# Mutational analysis of a minibinder against HpaR

The target was the homoprotocatechuate degradation operon regulator HpaR from Hyphomicrobiales.

Target sequence: MLPRDTRRSLPIALLRAREAVMSRFRPMLAEHGVTEQQWRTLRVLYEAGAIEAAELAQRACVLPPSLTRIIMALEERGLLTRTRHEKDGRRVLLDITDRGRTLIAAVTPESVAIYREMEAKFGKEEIERLLDQLESLVDAL

Starting binder sequence: PIEEVREIFIRYARQRLEDNDFEDDERAKKLLEFIEEGFEIFEDWLEKNEKDMTEDEQAELMRQFLEELEEMLEEIIEELREEREQ

This is the structural model for those sequences.
Amino acid sequence: MLPRDTRRSLPIALLRAREAVMSRFRPMLAEHGVTEQQWRTLRVLYEAGAIEAAELAQRACVLPPSLTRIIMALEERGLLTRTRHEKDGRRVLLDITDRGRTLIAAVTPESVAIYREMEAKFGKEEIERLLDQLESLVDAL
Amino acid sequence: PIEEVREIFIRYARQRLEDNDFEDDERAKKLLEFIEEGFEIFEDWLEKNEKDMTEDEQAELMRQFLEELEEMLEEIIEELREEREQ
């Protein structure tokens, strides 16, 4: 049975919430010449260090069609490197560059400011509760 | 068969570059590397996720992937043509 109100539809509610949050970040990302998916990819590389492309796709929530184009765009800008792992023959390893780290550092103050604004409006504790519930939902499914 | 699709697409991509006299261009060669790596990424990703997907879903994802690769190919050809006209 479908919910009576689209605001009580879980898939639609998640979509609306994601857009509300990302609309705060998108202008800042555009100022630095990166898309949301490119930014997500760089963030995962920054946290993980050198990783395989298939794992990057999973962790950044990017499907293979998009990831190939993202890798090309980011490498062209010097923000990541890719190497073929000769010993394994088939693995492509990706790592963030110093220039990529510099971009993350340049974005960080603006990102922090946006997070502070969301905390002031919604509540820091409420954000933590929401994150915990989202994790629980993902784990249950 | 993904191996057959890969061979066919790579041959198509090489032919497109050759027809435009870009087969020796360094950016064209690099794009072919990205295409081959793209198929490797797709194959590895599919191995890890295929049991959670129907055959129709796998086919649709493959179609989207090939569409993306073709767009990348046509973009580089157009860029190289514009530079040649300068």

All structures and binding effects described here were computed, not measured.

## 1. Glutamate 40 to tryptophan

Glu40, in the binder's second helix, formed a salt bridge with target Arg84. The tryptophan variant was predicted to bind about as strongly as the parent sequence (the best design so far, here the starting binder) and was not kept. Trp40 lay against target Arg90, perhaps offsetting the loss of its own salt bridge and that between binder Glu43 and Arg90.

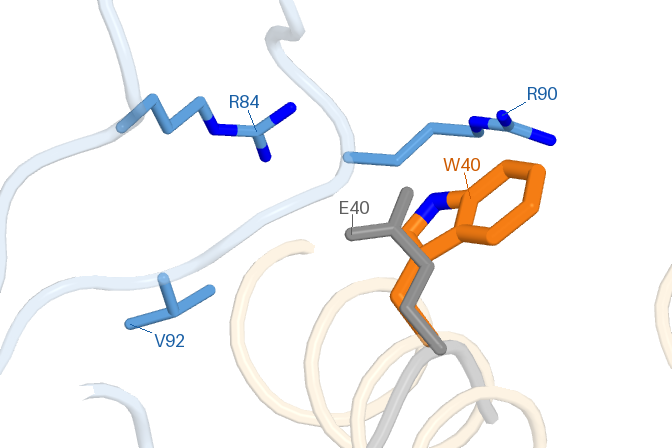
Glutamate 40 to tryptophan near target Arg84, Arg90 and Val92, with the old side chain gray, the new one orange and target residues blue. Here and below, any dashes link polar atoms that lie close in one sampled model; some don't hold up in repeat predictions, and the text doesn't count them.

## 2. Glutamate 37 to arginine

Binder Glu37, in the same helix, touched target Val92 and paired with Arg82. In the prediction, arginine appeared to impair binding severely and was discarded. No reliable complex emerged, plausibly because a positive charge now faced an arginine-rich surface.

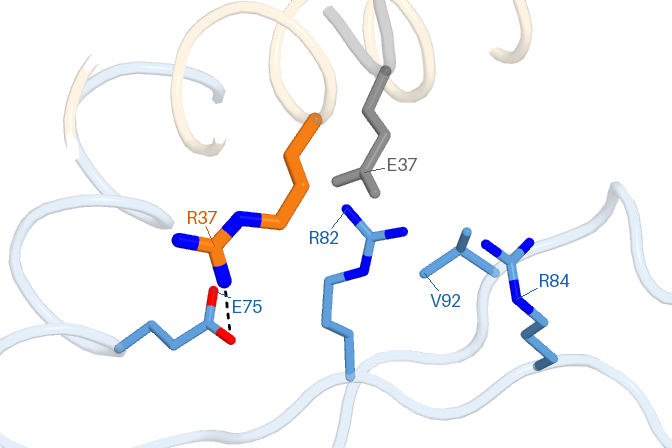
Glutamate 37 to arginine near target Arg82, Arg84 and Val92.

## 3. Glutamate 37 to tyrosine, aspartate 44 to methionine and methionine 72 to glycine

Besides Glu37, this step replaced binder Asp44, which lay by target Ala54 and the like-charged Glu52, and third-helix Met72, which contacted target Thr68, Arg69 and Met72. The variant was predicted to bind far worse and was dropped. It could not be placed with confidence. Losing a salt bridge or hydrophobic bulk may have contributed, but the mutations could not be separated.

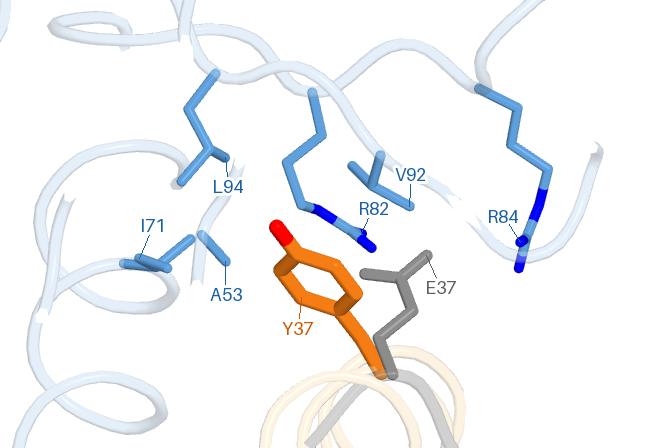
Glutamate 37 to tyrosine near target Ile71, Arg82, Arg84 and Val92.

## 4. Glutamate 33 to glutamine

Binder Glu33, in the second helix, also paired with target Arg82. In silico, glutamine left affinity essentially unaltered, and the parent sequence stood. Gln33 made no persistent contact, suggesting that this bridge was dispensable.

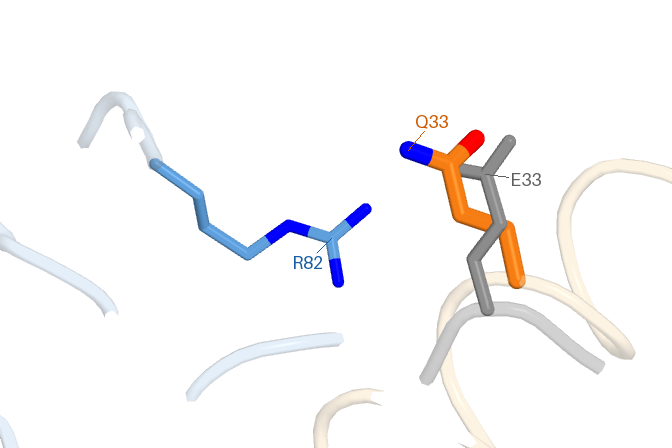
Glutamate 33 to glutamine near target Arg82.

## 5. Lysine 48 to leucine

Binder Lys48, late in the second helix, only grazed target Glu52, Ala54 and Gln58. The leucine form was predicted to grip more tightly and became the parent sequence. Leu48 settled against Ala54, while binder Asp44 lost contact with both Ala54 and Glu52. Better nonpolar contact and less repulsion may both have helped.

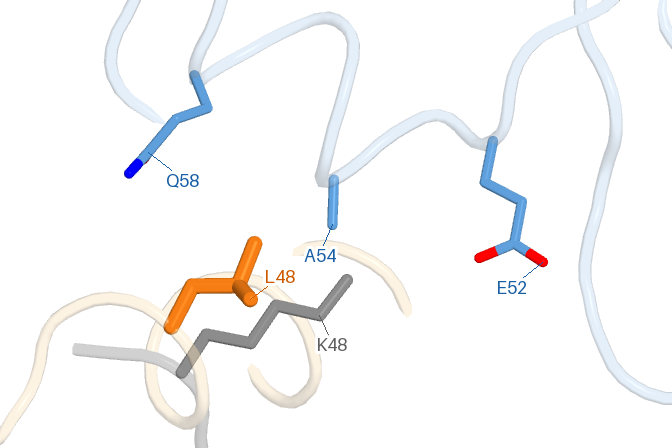
Lysine 48 to leucine near target Glu52, Ala54 and Gln58.

## 6. Phenylalanine 34 to tryptophan

Binder Phe34, in the second helix, rested against target Ile71, Met72, Glu75 and Arg82. Predicted affinity with tryptophan was lower than that of the parent sequence, so phenylalanine stayed. Trp34 kept the same partners, but packing was lost between binder Glu68 and target Arg69, and between binder Met72 and target Thr68. The larger ring may have displaced the third helix.

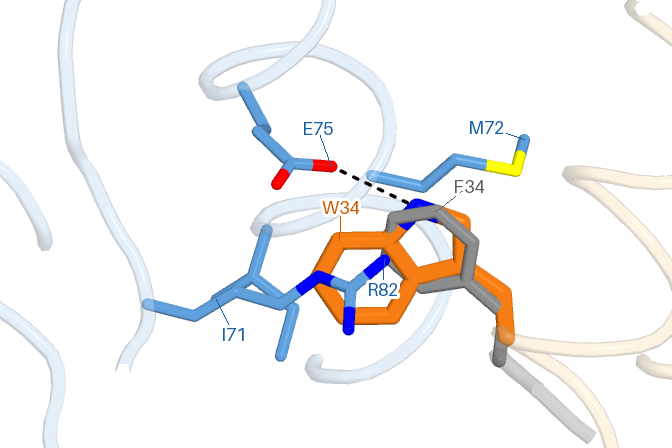
Phenylalanine 34 to tryptophan near target Ile71, Met72, Glu75 and Arg82.

## 7. Leucine 48 to tyrosine

Binder Leu48 contacted target Ala54. The tyrosine variant was predicted to bind less strongly and was set aside. Tyr48 still reached Ala54, and binder Glu40 gained contact with target Arg90, so the contacts did not explain the decline.

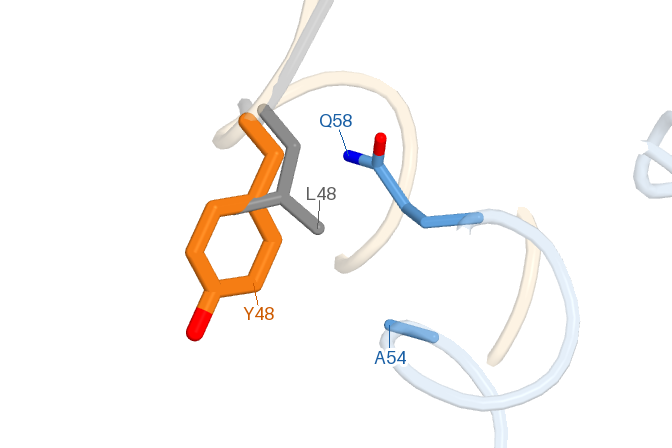
Leucine 48 to tyrosine near target Ala54 and Gln58.

## 8. Methionine 72 to valine

Binder Met72 lay across target Thr68, Arg69 and Met72. Valine appeared to impair computed binding greatly and was rejected. No dependable binding arrangement was found. A short, β-branched side chain presumably lacked methionine's reach and suited the helix less well.

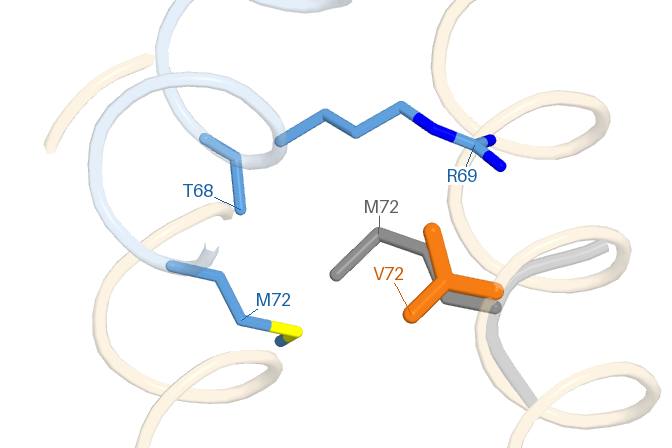
Methionine 72 to valine near target Thr68, Arg69 and Met72.

## 9. Leucine 48 to phenylalanine

This step again replaced binder Leu48, the partner of target Ala54. The variant was predicted to bind much worse, and leucine remained. Phe48 met target Gln58 instead, and the salt bridge from binder Lys30 to target Glu75 disappeared. Together with step 7, this suggested that rigid aromatic rings fitted the site poorly.

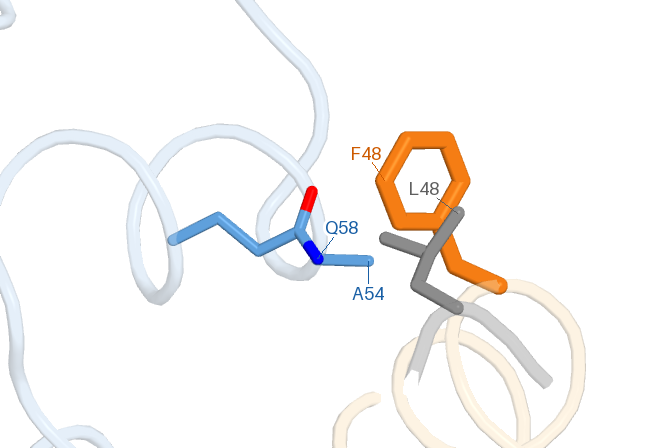
Leucine 48 to phenylalanine near target Ala54 and Gln58.

## 10. Glutamate 75 to glutamine

Binder Glu75, in the third helix, formed a salt bridge with target Arg69. In silico, glutamine lowered affinity, and it was not adopted. Gln75 only brushed Arg69, so the lost charge pairing may have mattered in this parent sequence.

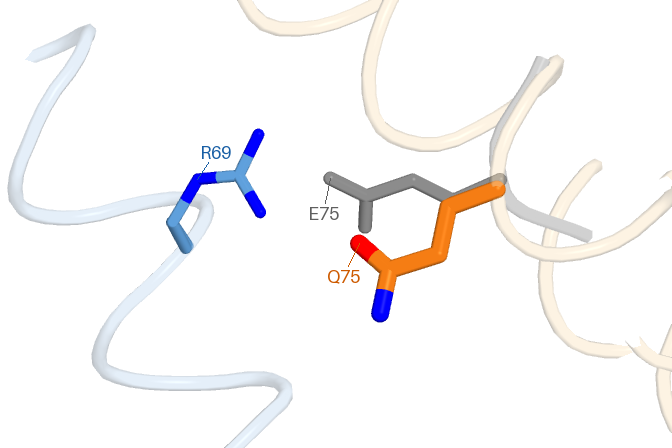
Glutamate 75 to glutamine near target Arg69.

## 11. Glutamate 40 to aspartate, tryptophan 45 to tyrosine and methionine 72 to isoleucine

In the binder, Glu40 paired with target Arg84, second-helix Trp45 covered target Leu63 and Pro64, and Met72 spanned target Thr68, Arg69 and Met72. This form was predicted to grip far less tightly and was discarded. Asp40 kept the bridge and touched Arg90, Tyr45 met Ala57 and Pro64, and Ile72 retained only target Met72. Binder Lys30 also lost its bridge to target Glu75. Step 8 made isoleucine a suspect, although its effect was not isolated.

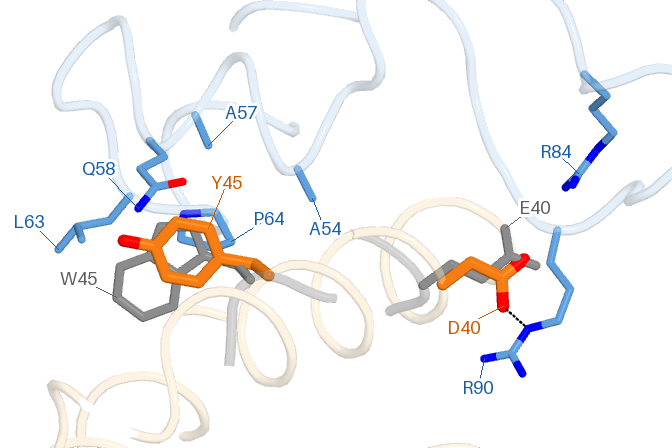
Tryptophan 45 to tyrosine and glutamate 40 to aspartate near target Ala57, Leu63, Pro64, Arg84 and Arg90.

## 12. Aspartate 44 to asparagine

In the current parent sequence, binder Asp44 paired with target Arg91. Predicted affinity was higher with asparagine, which was carried forward. Asn44 formed a hydrogen bond to the backbone of target Arg90, and binder Ile41 gained contact with target Val92. The amide, which can donate hydrogen bonds, probably suited this loop better, especially with the target's acidic Glu52 nearby.

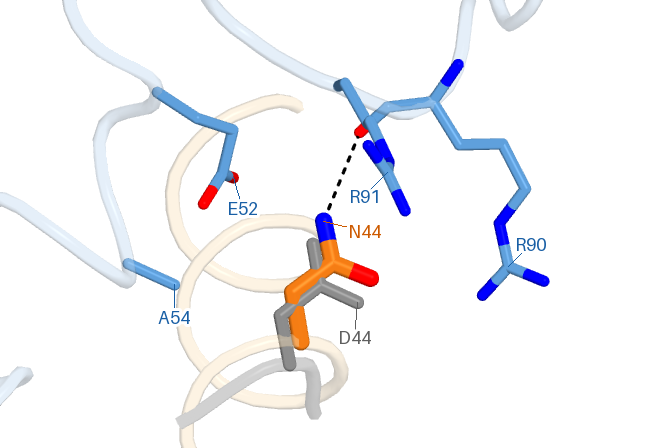
Aspartate 44 to asparagine near target Glu52, Arg90 and Arg91.

## 13. Glutamate 37 to aspartate

Binder Glu37 now bridged target Arg82 and Arg84 and touched Val92. The aspartate variant was predicted to bind more strongly and became the parent sequence. Asp37 preserved both bridges. Binder Phe34, Glu47 and Gln64 gained contacts with target Thr68, Arg90 and Pro65, respectively. Binder Lys30 and Glu33 lost their salt bridges, but Lys30 also escaped the like charge of target Arg82. The shorter acid may have let the helices seat more favorably.

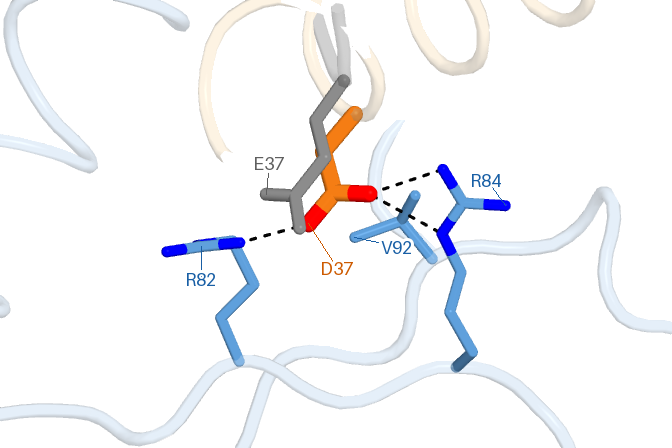
Glutamate 37 to aspartate near target Arg82, Arg84 and Val92.

## 14. Valine 5 to alanine, aspartate 52 to lysine and phenylalanine 65 to leucine

Binder Val5, in the first helix, and Asp52, in a loop, had no lasting target contacts, whereas third-helix Phe65 touched target Pro65 and Thr68. Together the mutations appeared to have little effect on predicted binding, and none was kept. Ala5 and Lys52 stayed clear of the target, while Leu65 retained only Pro65, which may have been sufficient.

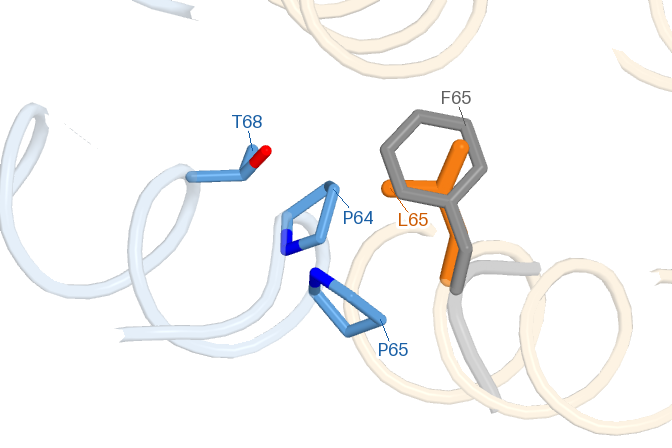
Phenylalanine 65 to leucine near target Pro64, Pro65 and Thr68.

## 15. Glutamine 64 to glutamate

Binder Gln64, in the third helix, leaned against target Pro65. The variant was predicted to bind about as well and was not retained. Glu64 made the same contact, which presumably depended on shape more than charge.

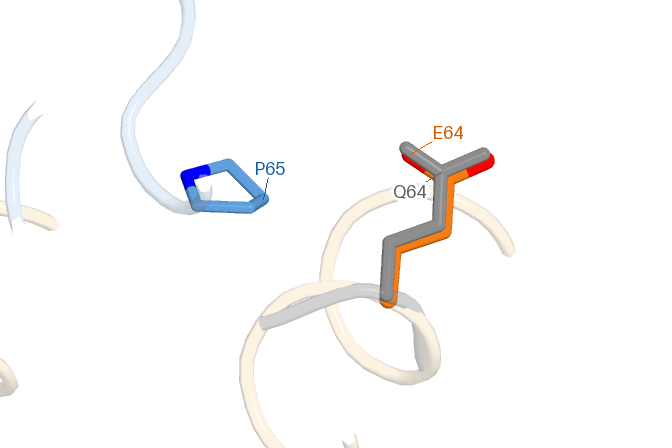
Glutamine 64 to glutamate near target Pro65.

## 16. Glutamate 75 to histidine

Binder Glu75 still paired with target Arg69. In silico, histidine left affinity about the same, and the parent sequence stood. His75 made no sustained contact, so the bridge was apparently not essential here. The contrast with step 10 might have reflected the changed parent sequence, but the contacts did not settle this.

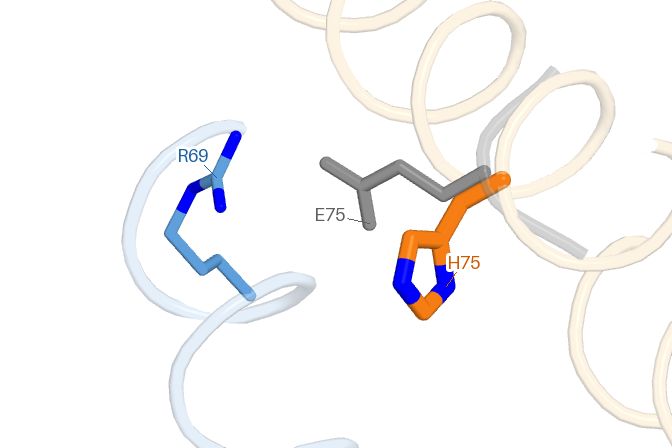
Glutamate 75 to histidine near target Arg69.

## 17. Leucine 31 to serine

Binder Leu31, in the second helix, made only glancing contact with target Met72. The serine form was predicted to grip about as tightly and was not adopted. Ser31 lost that contact, which had probably contributed little.

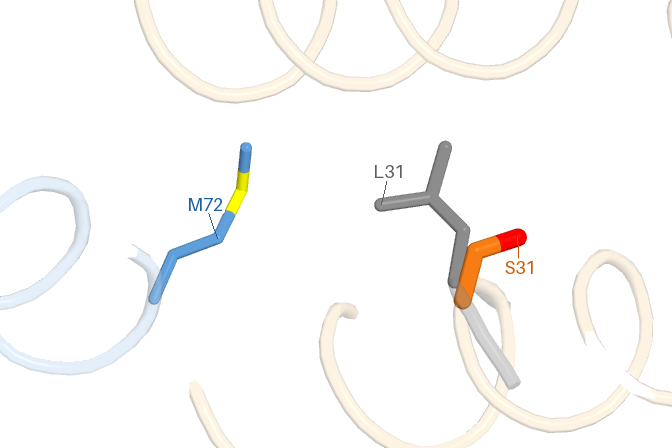
Leucine 31 to serine near target Met72.

## 18. Glycine 38 to methionine, glutamate 40 to isoleucine and tryptophan 45 to tyrosine

In the binder's second helix, Gly38 had no consistent target contact, Glu40 touched target Arg90, and Trp45 covered target Leu63 and Pro64. Predicted affinity was higher than for the parent sequence, and all three mutations were kept. Met38 reached target Thr68 and Ile71, Ile40 lay against Arg84, Arg90 and Val92, and Tyr45 met Ala57 and Pro64. Binder Asp37 added packing with Arg84, and binder Phe65 shifted from target Pro65 to Pro64. Broader nonpolar contact was a plausible cause, but no single mutation could be credited, and Tyr45 had also featured in the unfavorable step 11.

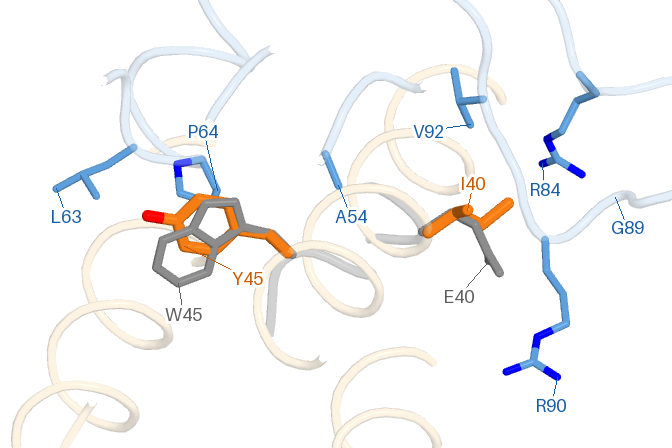
Tryptophan 45 to tyrosine and glutamate 40 to isoleucine near target Leu63, Pro64, Arg84, Arg90 and Val92.

## The best design and the target's preferences

The best design carried Asp37, Met38, Ile40, Asn44, Tyr45 and Leu48. It was predicted to bind far better than the starting binder, with a confidently modelled interface.

Final binder sequence: PIEEVREIFIRYARQRLEDNDFEDDERAKKLLEFIEDMFIIFENYLELNEKDMTEDEQAELMRQFLEELEEMLEEIIEELREEREQ

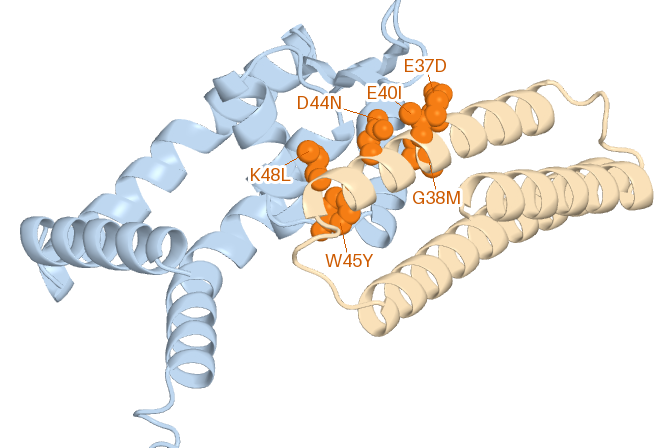
The final complex, with the target pale blue, the binder pale orange and side chains that differ from the start as orange spheres.

The predictions favored an interface carried by the binder's second and third helices. Binder Phe34 and Met72, joined by Met38, supplied hydrophobic cover for the target helix bearing Thr68, Ile71 and Met72. Binder position 37 called for an acid, preferably aspartate, facing target Arg82 and Arg84. Binder position 44 favored a neutral hydrogen-bonding amide by target Glu52 and Arg90, and position 48 a leucine against target Ala54. Binder Met38, Ile40 and Tyr45 were supported only as a group.

The predictions argued against arginine at binder position 37, tryptophan at 34, aromatic rings at 48, and short or β-branched replacements for Met72. Binder positions 31, 33 and 64 tolerated the mutations tried, while the evidence for an acid at 75 was mixed.